The binder covers a mostly helical face of the NIF system FeS cluster assembly NifU C-terminal domain-containing protein, where nonpolar side chains lie among polar and charged ones. All structures and outcomes here are computed rather than measured, with each mutant's effect inferred from its modelled interface.

Target sequence: MSTSEKEATKQKVLNVLEQIRPYLQNDGGDIEFVELTDDMRVNVRLTGACGSCPYSTMTLKNGVEAAVIKAIPEIKSVESV

Starting binder: MSLKEIKKLLKNAKTKKGRKKAKKAFKELMKELVRLAKSSDSSEKIKNAFDTAIEIAEAGRPHMPKHLKDIIIQLKILRKFN

The two are predicted to dock like this:
Amino acid sequence: MSTSEKEATKQKVLNVLEQIRPYLQNDGGDIEFVELTDDMRVNVRLTGACGSCPYSTMTLKNGVEAAVIKAIPEIKSVESV
Amino acid sequence: MSLKEIKKLLKNAKTKKGRKKAKKAFKELMKELVRLAKSSDSSEKIKNAFDTAIEIAEAGRPHMPKHLKDIIIQLKILRKFN
């Protein structure tokens, strides 16, 4: 993957994450972009979530990852760091 | 488990046993809806399924507010992109 292509993909990811943020912010949480890897994995950080991992796993995989991959098929996964 | 079956289970969600059955049904529904969202199937059927699921989850929210809040967030994100 060229640096130019990776940067273009990163901008698409940021756009998708911005569309997702309101749904998390209404619940008192948020999501931060950390990095896009060379093998097309997105690392994010879920913030502001209450207690025992309330929606980090299911919301990450069922909501965030599924939405990102739907919009950007070249993305392999979205992981929480 | 169908959306009609979940709607029926919510009529009994006033009891602890009814809420437990409804929670299990929503878990299975979410698995099916995520599978459909990842497919390249008809977008109209998928949109209708998500819209109906959101409606049912919102109606059930007073009985299971914390559980259905998480499910509604997931459904709305998926609906946005499907």
């Amino acid at each position: 993957m060229s640096t130019s292509e990776k940067e273009a993909t990163k901008q698409k990811v940021l756009n998708v994450l911005e569309q997702i943020r309101p749904y998390l912010q209404n619940d008192g949480g948020d999501i931060e972009f950390v990095e896009l890897t060379d093998d097309m994995r997105v690392n994010v950080r879920l913030t502001g979530a209450c207690g025992s991992c309330p929606y980090s796993t299911m919301t990450l995989k069922n909501g965030v990852e599924a939405a990102v991959i739907k919009a950007i098929p070249e993305i392999k996964s979205v992981e929480s760091v | 488990m169908s959306l009609k079956e979940i709607k029926k289970l919510l009529k009994n969600a006033k009891t602890k046993k009814g809420r437990k059955k409804a929670k299990k049904a929503f878990k299975e529904l979410m698995k099916e809806l995520v599978r459909l969202a990842k497919s390249s199937d008809s977008s109209e059927k998928i949109k209708n399924a998500f819209d109906t699921a959101i409606e049912i989850a919102e109606a059930g929210r007073p009985h299971m507010p914390k559980h259905l809040k998480d499910i509604i967030i997931q459904l709305k994100i998926l609906r946005k992109f499907n």

The starting binder lays its fourth helix across the target's Ile20, Tyr23, Asp27, Thr59 and Asn62, with a little help from its second. Substitutions always refer to the binder, and each mutant is compared with the parent sequence, the best design so far.

Does Gln74Ile/Lys76Ile/Asn82Trp retain, exceed or fall short of the parent sequence's predicted binding?

Prediction: It falls short. Ile74 touches the target's Thr59 and Leu60 but gives up glutamine's hydrogen bond to Asn62. Ile76 stays against target Tyr23, while Trp82 rests on target Lys70 without asparagine's hydrogen bond. Losing these two polar links may outweigh the added nonpolar surface.

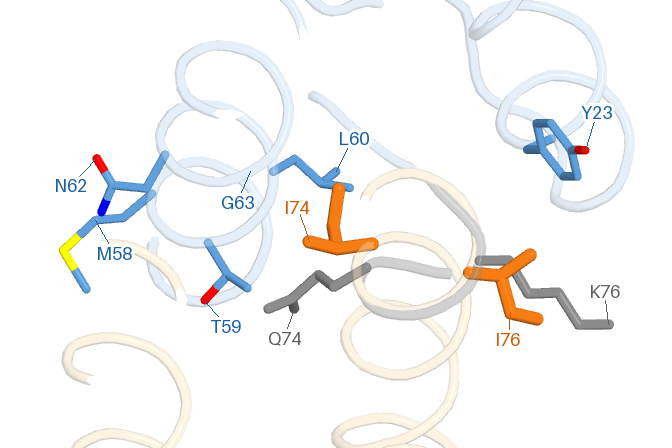
Gln74Ile/Lys76Ile near target Tyr23, Thr59 and Asn62, with old side chains gray, new ones orange and target residues blue. The close-ups each come from a single predicted structure, whose polar contacts are dashed; the text follows the consensus of the predictions, so the two can differ.

Which way does predicted affinity move with Lys38His/Leu78Asp?

Prediction: Sharply downward. No reliable bound arrangement emerges. Both original residues only graze the target near Ala66, but aspartate at 78 may put a charge somewhere too sheltered for it.

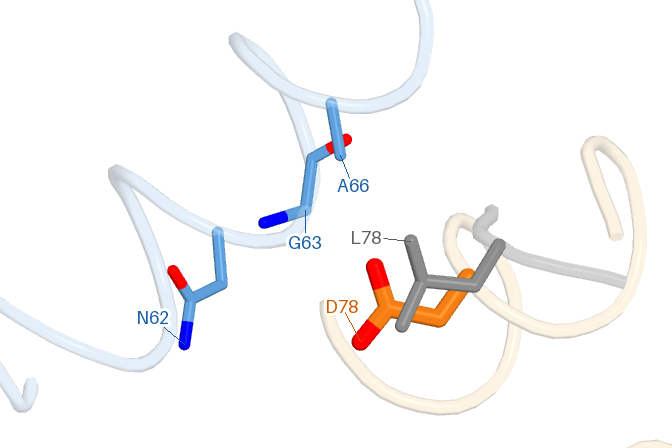
Leu78Asp beside target Asn62, Gly63 and Ala66.

Does Gly60Asp/Lys76Gln/Arg79Leu leave predicted affinity intact?

Prediction: No, it drops. Gln76 keeps the contact with target Tyr23, and positions 60 and 79 stay clear of the target before and after. The contacts do not explain the decline.

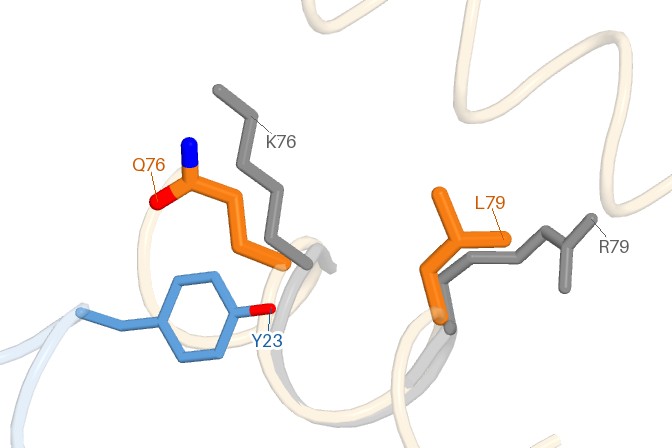
Lys76Gln/Arg79Leu with target Tyr23.

Does His67Phe/Asp70Ser match, beat or trail the parent sequence in predicted binding?

Prediction: It beats it by a wide margin. Phe67, in the fourth helix, lies against the target's Tyr55 and Met58, where histidine made no lasting contact. Ser70 still touches Tyr55 but removes a negative charge close to target Asp27. The second helix also gains contacts with target Met58, Asn62 and Ala66. Better nonpolar packing and less repulsion could both contribute, and both substitutions are carried forward.

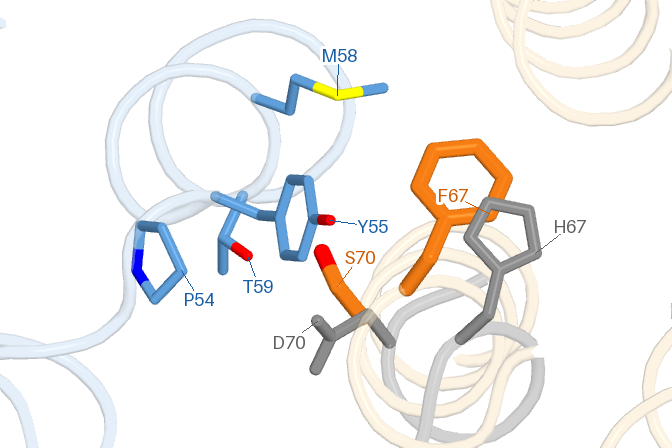
His67Phe/Asp70Ser beside target Tyr55, Met58 and Thr59.

In which direction does Ser42Met/Lys80Leu/Asn82Asp shift predicted affinity?

Prediction: Steeply downward. Leu80 still meets the target's Gln19 and Tyr23, and loop position 42 remains marginal. Asp82 loses the hydrogen bond to target Lys70 despite its complementary charge. The second helix's recent gains also disappear, suggesting a shift in how the binder sits.

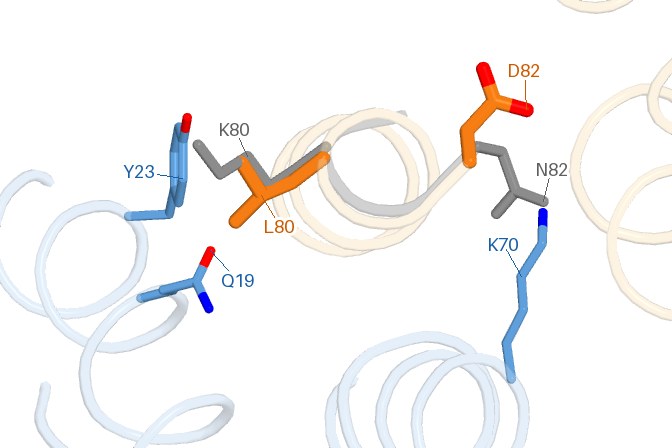
Lys80Leu/Asn82Asp with target Gln19, Tyr23 and Lys70.

Is predicted affinity preserved with Met30Asn/Phe81Tyr?

Prediction: No, it drops greatly. Phe81 occupies a largely nonpolar pocket formed by the target's Val16, Gln19, Ile20, Ala67 and Ala71. Tyrosine hydrogen-bonds to Gln19 but leaves Val16 and Ile20, perhaps because its hydroxyl is hard to bury. Asn30 also gives up most of methionine's contact with target Asn62.

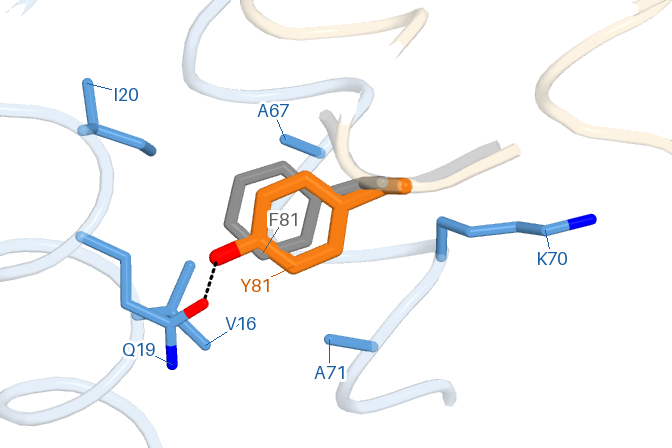
Phe81Tyr among target Val16, Gln19, Ile20, Ala67 and Ala71.

Does Ser40Lys/Phe67Asp/Lys76Gln retain, exceed or fall short of the parent sequence's predicted binding?

Prediction: It falls far short. Asp67 trades the ring's packing against target Tyr55 and Met58 for a hydrogen bond to Tyr55, probably a poor exchange on this hydrophobic patch. Lys40 only brushes target Lys70, and Gln76 stays on target Tyr23.

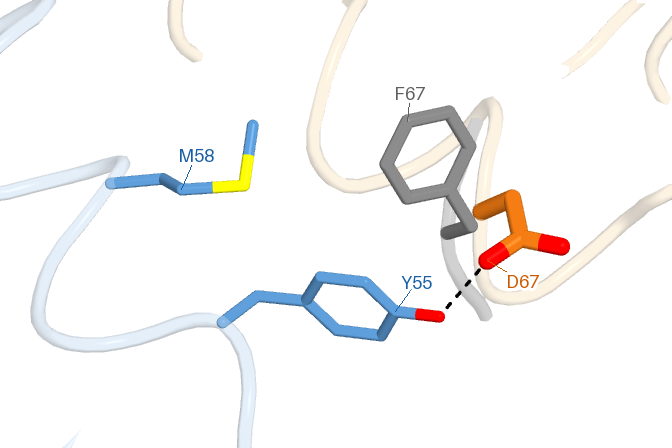
Phe67Asp beside target Tyr55 and Met58.

Where does predicted affinity go with Lys66Glu/Lys69Arg?

Prediction: Essentially nowhere. Glu66 makes fuller contact with the target's Pro54 and Tyr55, while Arg69 rests against target Asp27 as lysine did. Neither substitution is carried forward from this mutant.

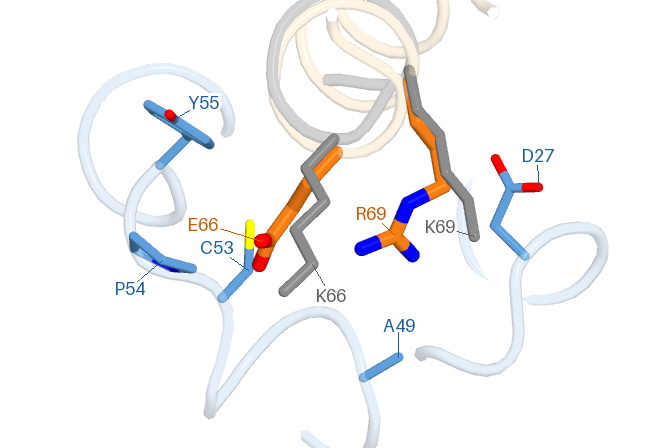
Lys66Glu/Lys69Arg near target Asp27, Pro54 and Tyr55.

Does Lys23Leu/Lys38Leu/Lys69Arg leave predicted affinity intact?

Prediction: No, it actually increases. Leu38, in the second helix, settles against the target's Ala66, Ile69 and Lys70, where lysine had no stable contact. Arg69 forms a salt bridge with target Asp27, and Leu23, like the lysine before it, only skims target Tyr55. The new hydrophobic packing is a plausible cause, though it is not tested alone. All three substitutions join the parent sequence.

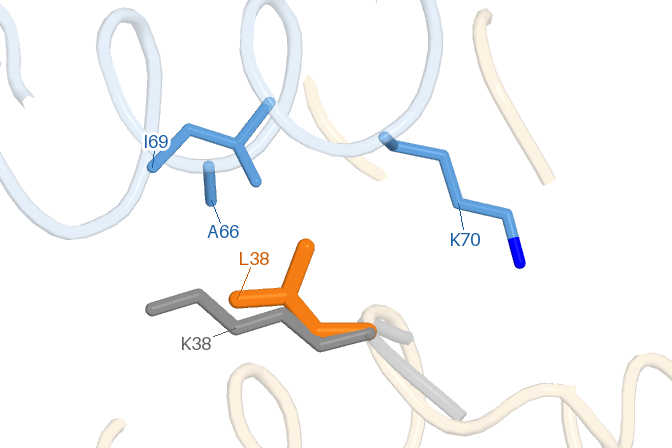
Lys38Leu beside target Ala66, Ile69 and Lys70.

Does Lys66Arg/Lys76Ser/Asn82Asp match, beat or trail the parent sequence in predicted binding?

Prediction: It trails. Arg66 remains peripheral and Ser76 still touches target Tyr23, but Asp82 again loses the bond to target Lys70. The binder's Ser70 also loses a hydrogen bond that it makes to target Thr59 in the parent sequence, and Phe81 slips off target Ala71.

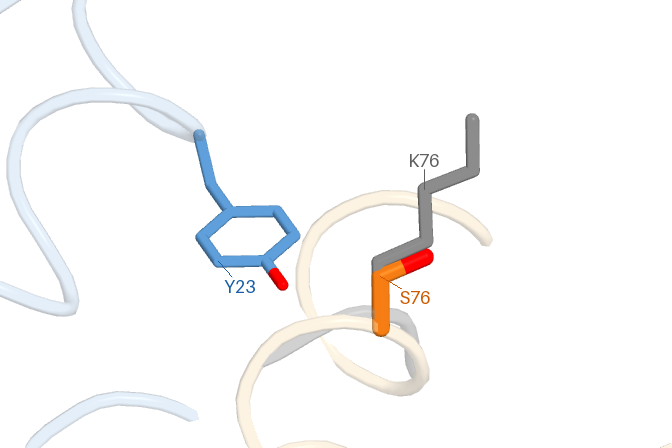
Lys76Ser beside target Tyr23.

Which way does predicted affinity move with Ser70Gln/Ile77Tyr/Phe81Leu?

Prediction: Far downward. The model cannot place the binder with confidence. Ile77 normally fits against the target's Ile20, Tyr23 and Gly63, where tyrosine may be too bulky. Leucine may underfill the Phe81 pocket and glutamine may crowd the Ser70 site, but these effects cannot be separated.

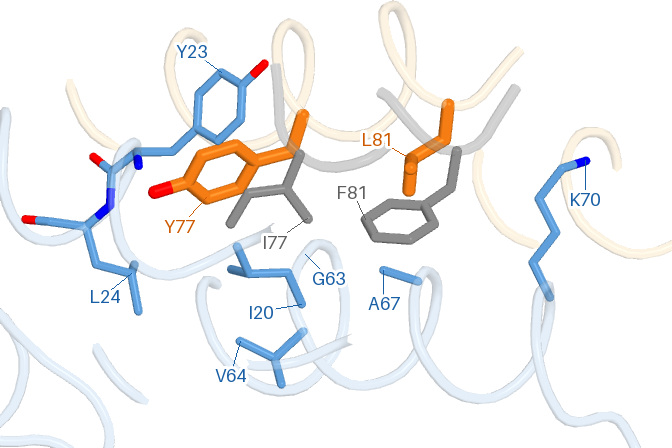
Ile77Tyr/Phe81Leu among target Ile20, Tyr23, Gly63 and Ala67.

Is predicted affinity preserved with Lys45Arg/Lys66Glu?

Prediction: Yes, it is about the same. Position 45, in the third helix, stays away from the target. Glu66 again reaches target Pro54 and Tyr55 without evident benefit, suggesting that this edge tolerates either charge. The parent sequence is unchanged.

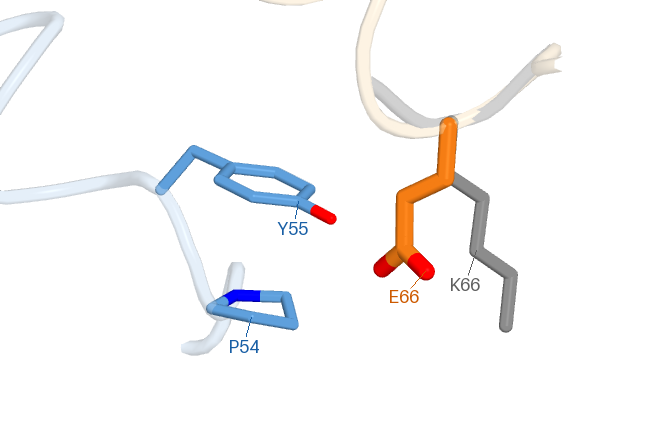
Lys66Glu beside target Pro54 and Tyr55.

Does Ser70Asn/Asn82Asp retain, exceed or fall short of the parent sequence's predicted binding?

Prediction: It falls far short. Asn70 keeps serine's contacts with target Tyr55 and Thr59, including the hydrogen bond. Asp82 once more lets go of target Lys70, and Phe81 loses target Ala71. A loosened C-terminus may contribute, though the contacts hardly explain so large a drop.

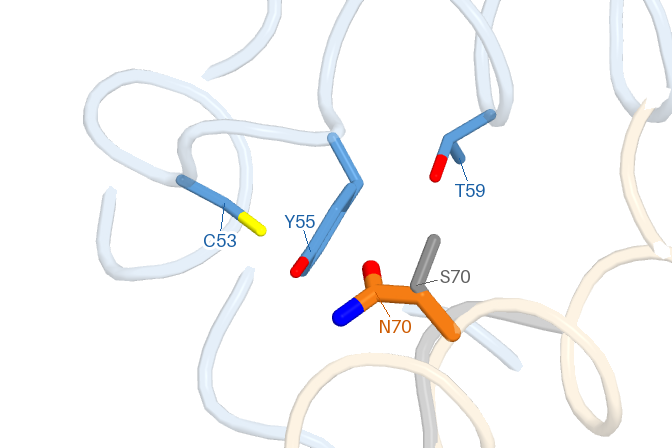
Ser70Asn beside target Tyr55 and Thr59.

In which direction does Ile72Arg/Lys80His shift predicted affinity?

Prediction: Downward. Arg72 reaches target Asp27, which isoleucine did not, but the binder's Arg69 loses its own salt bridge there. His80 hydrogen-bonds to target Gln19 and Tyr23, while Phe81 loses target Ala71. The new polar links seem to come at the expense of existing contacts.

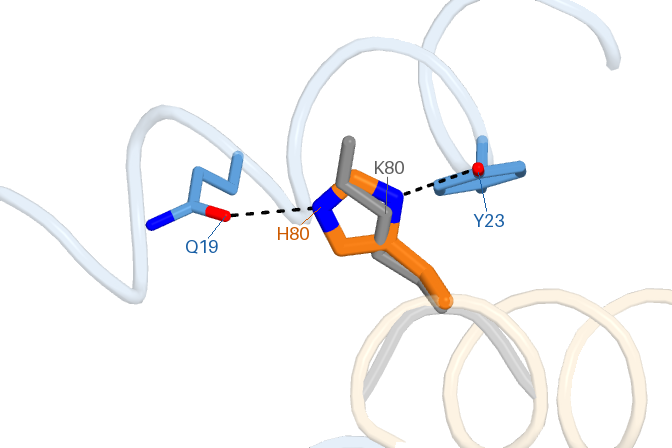
Lys80His beside target Gln19 and Tyr23.

Does Ser40Gln/Ile72Arg leave predicted affinity intact?

Prediction: No, it drops. Gln40, in a loop, adds a backbone hydrogen bond with target Lys70, and Arg72 makes no lasting contact this time. The contacts leave the loss unexplained, although both mutants carrying Ile72Arg do worse.

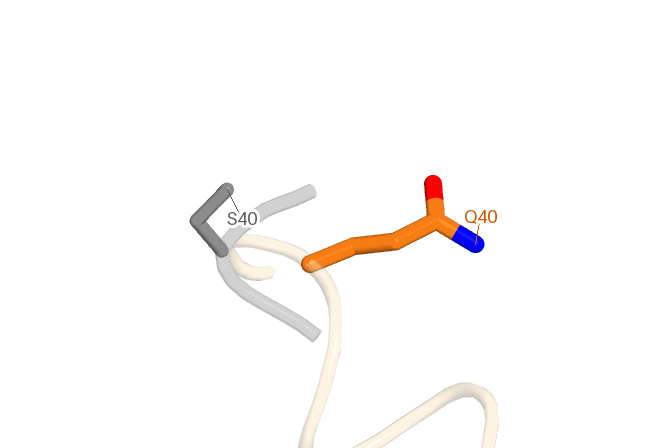
Ser40Gln, with no target residue close enough to be drawn.

Does Ser39Arg/Phe81Lys match, beat or trail the parent sequence in predicted binding?

Prediction: It trails by a wide margin. Of the target pocket that held Phe81, lysine touches only Ala67, consistent with a charge being unwelcome there. Arg39 gains a backbone hydrogen bond with target Lys70, but the binder's Asn82 loses its bond to that residue.

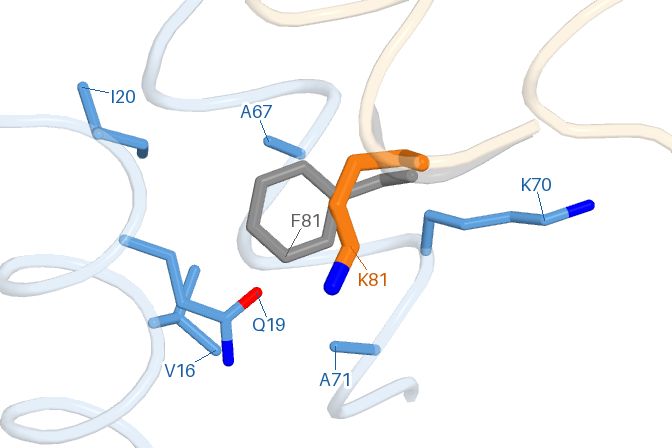
Phe81Lys among target Val16, Ile20, Ala67 and Ala71.

Where does predicted affinity go with Leu38Lys/Glu44Tyr/Phe67His?

Prediction: Sharply downward. Lys38 forms a salt bridge with target Glu65 and keeps Ala66, but abandons target Ile69 and Lys70. His67 no longer holds target Tyr55 or Met58, and position 44 stays out of contact. Giving up two hydrophobic contact sites probably costs more than the salt bridge returns.

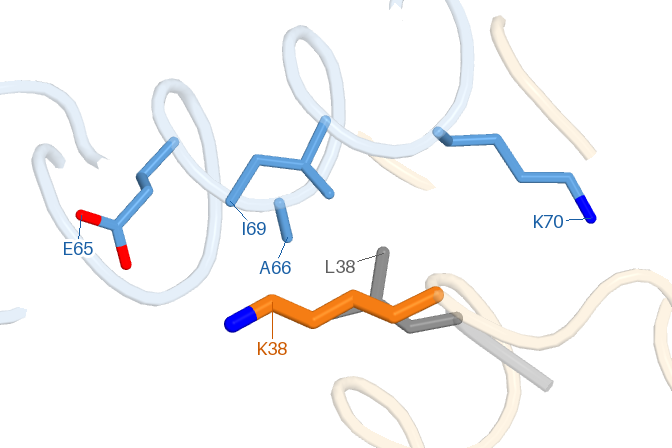
Leu38Lys beside target Glu65, Ala66, Ile69 and Lys70.

The best design overall carries Lys23Leu/Lys38Leu/His67Phe/Lys69Arg/Asp70Ser. It is predicted to bind far better than the starting binder, and its interface is modelled with confidence.

Final binder: MSLKEIKKLLKNAKTKKGRKKALKAFKELMKELVRLALSSDSSEKIKNAFDTAIEIAEAGRPHMPKFLRSIIIQLKILRKFN

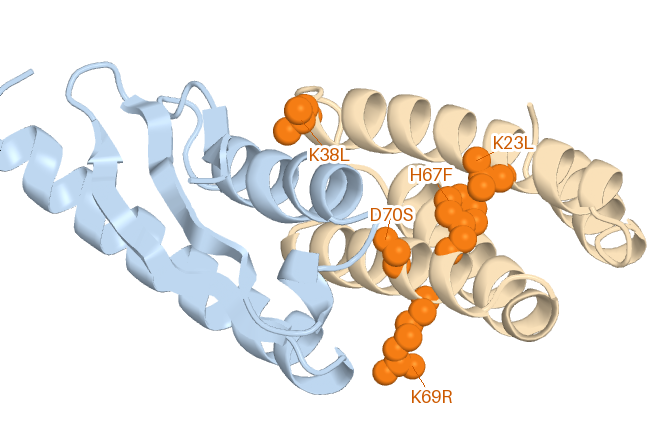
The whole final complex, with the target pale blue, the binder pale orange and side chains that differ from the start as orange spheres.

Although no substitution is tested alone, the predictions favor a binder with well-fitted hydrophobic side chains at four sites. Phe81 fills the target's Val16/Ile20/Ala67/Ala71 pocket, Ile77 meets target Ile20 and Tyr23, Phe67 covers target Tyr55 and Met58, and Leu38 lies on target Ala66 and Ile69. The binder's Met30, Val34 and Leu78 add support around target Asn62 and Ala66.

Around these, the predictions favor specific polar partners: a positive residue at 69 for target Asp27, a small neutral serine at 70 for target Thr59, Gln74 for target Asn62 and Asn82 for target Lys70. They argue against negative charge near target Asp27, polar or charged replacements at binder positions 67, 78 and 81, extra bulk at 77, arginine at 72 and aspartate at 82. Above all, they discourage giving up hydrophobic packing to gain a hydrogen bond or salt bridge.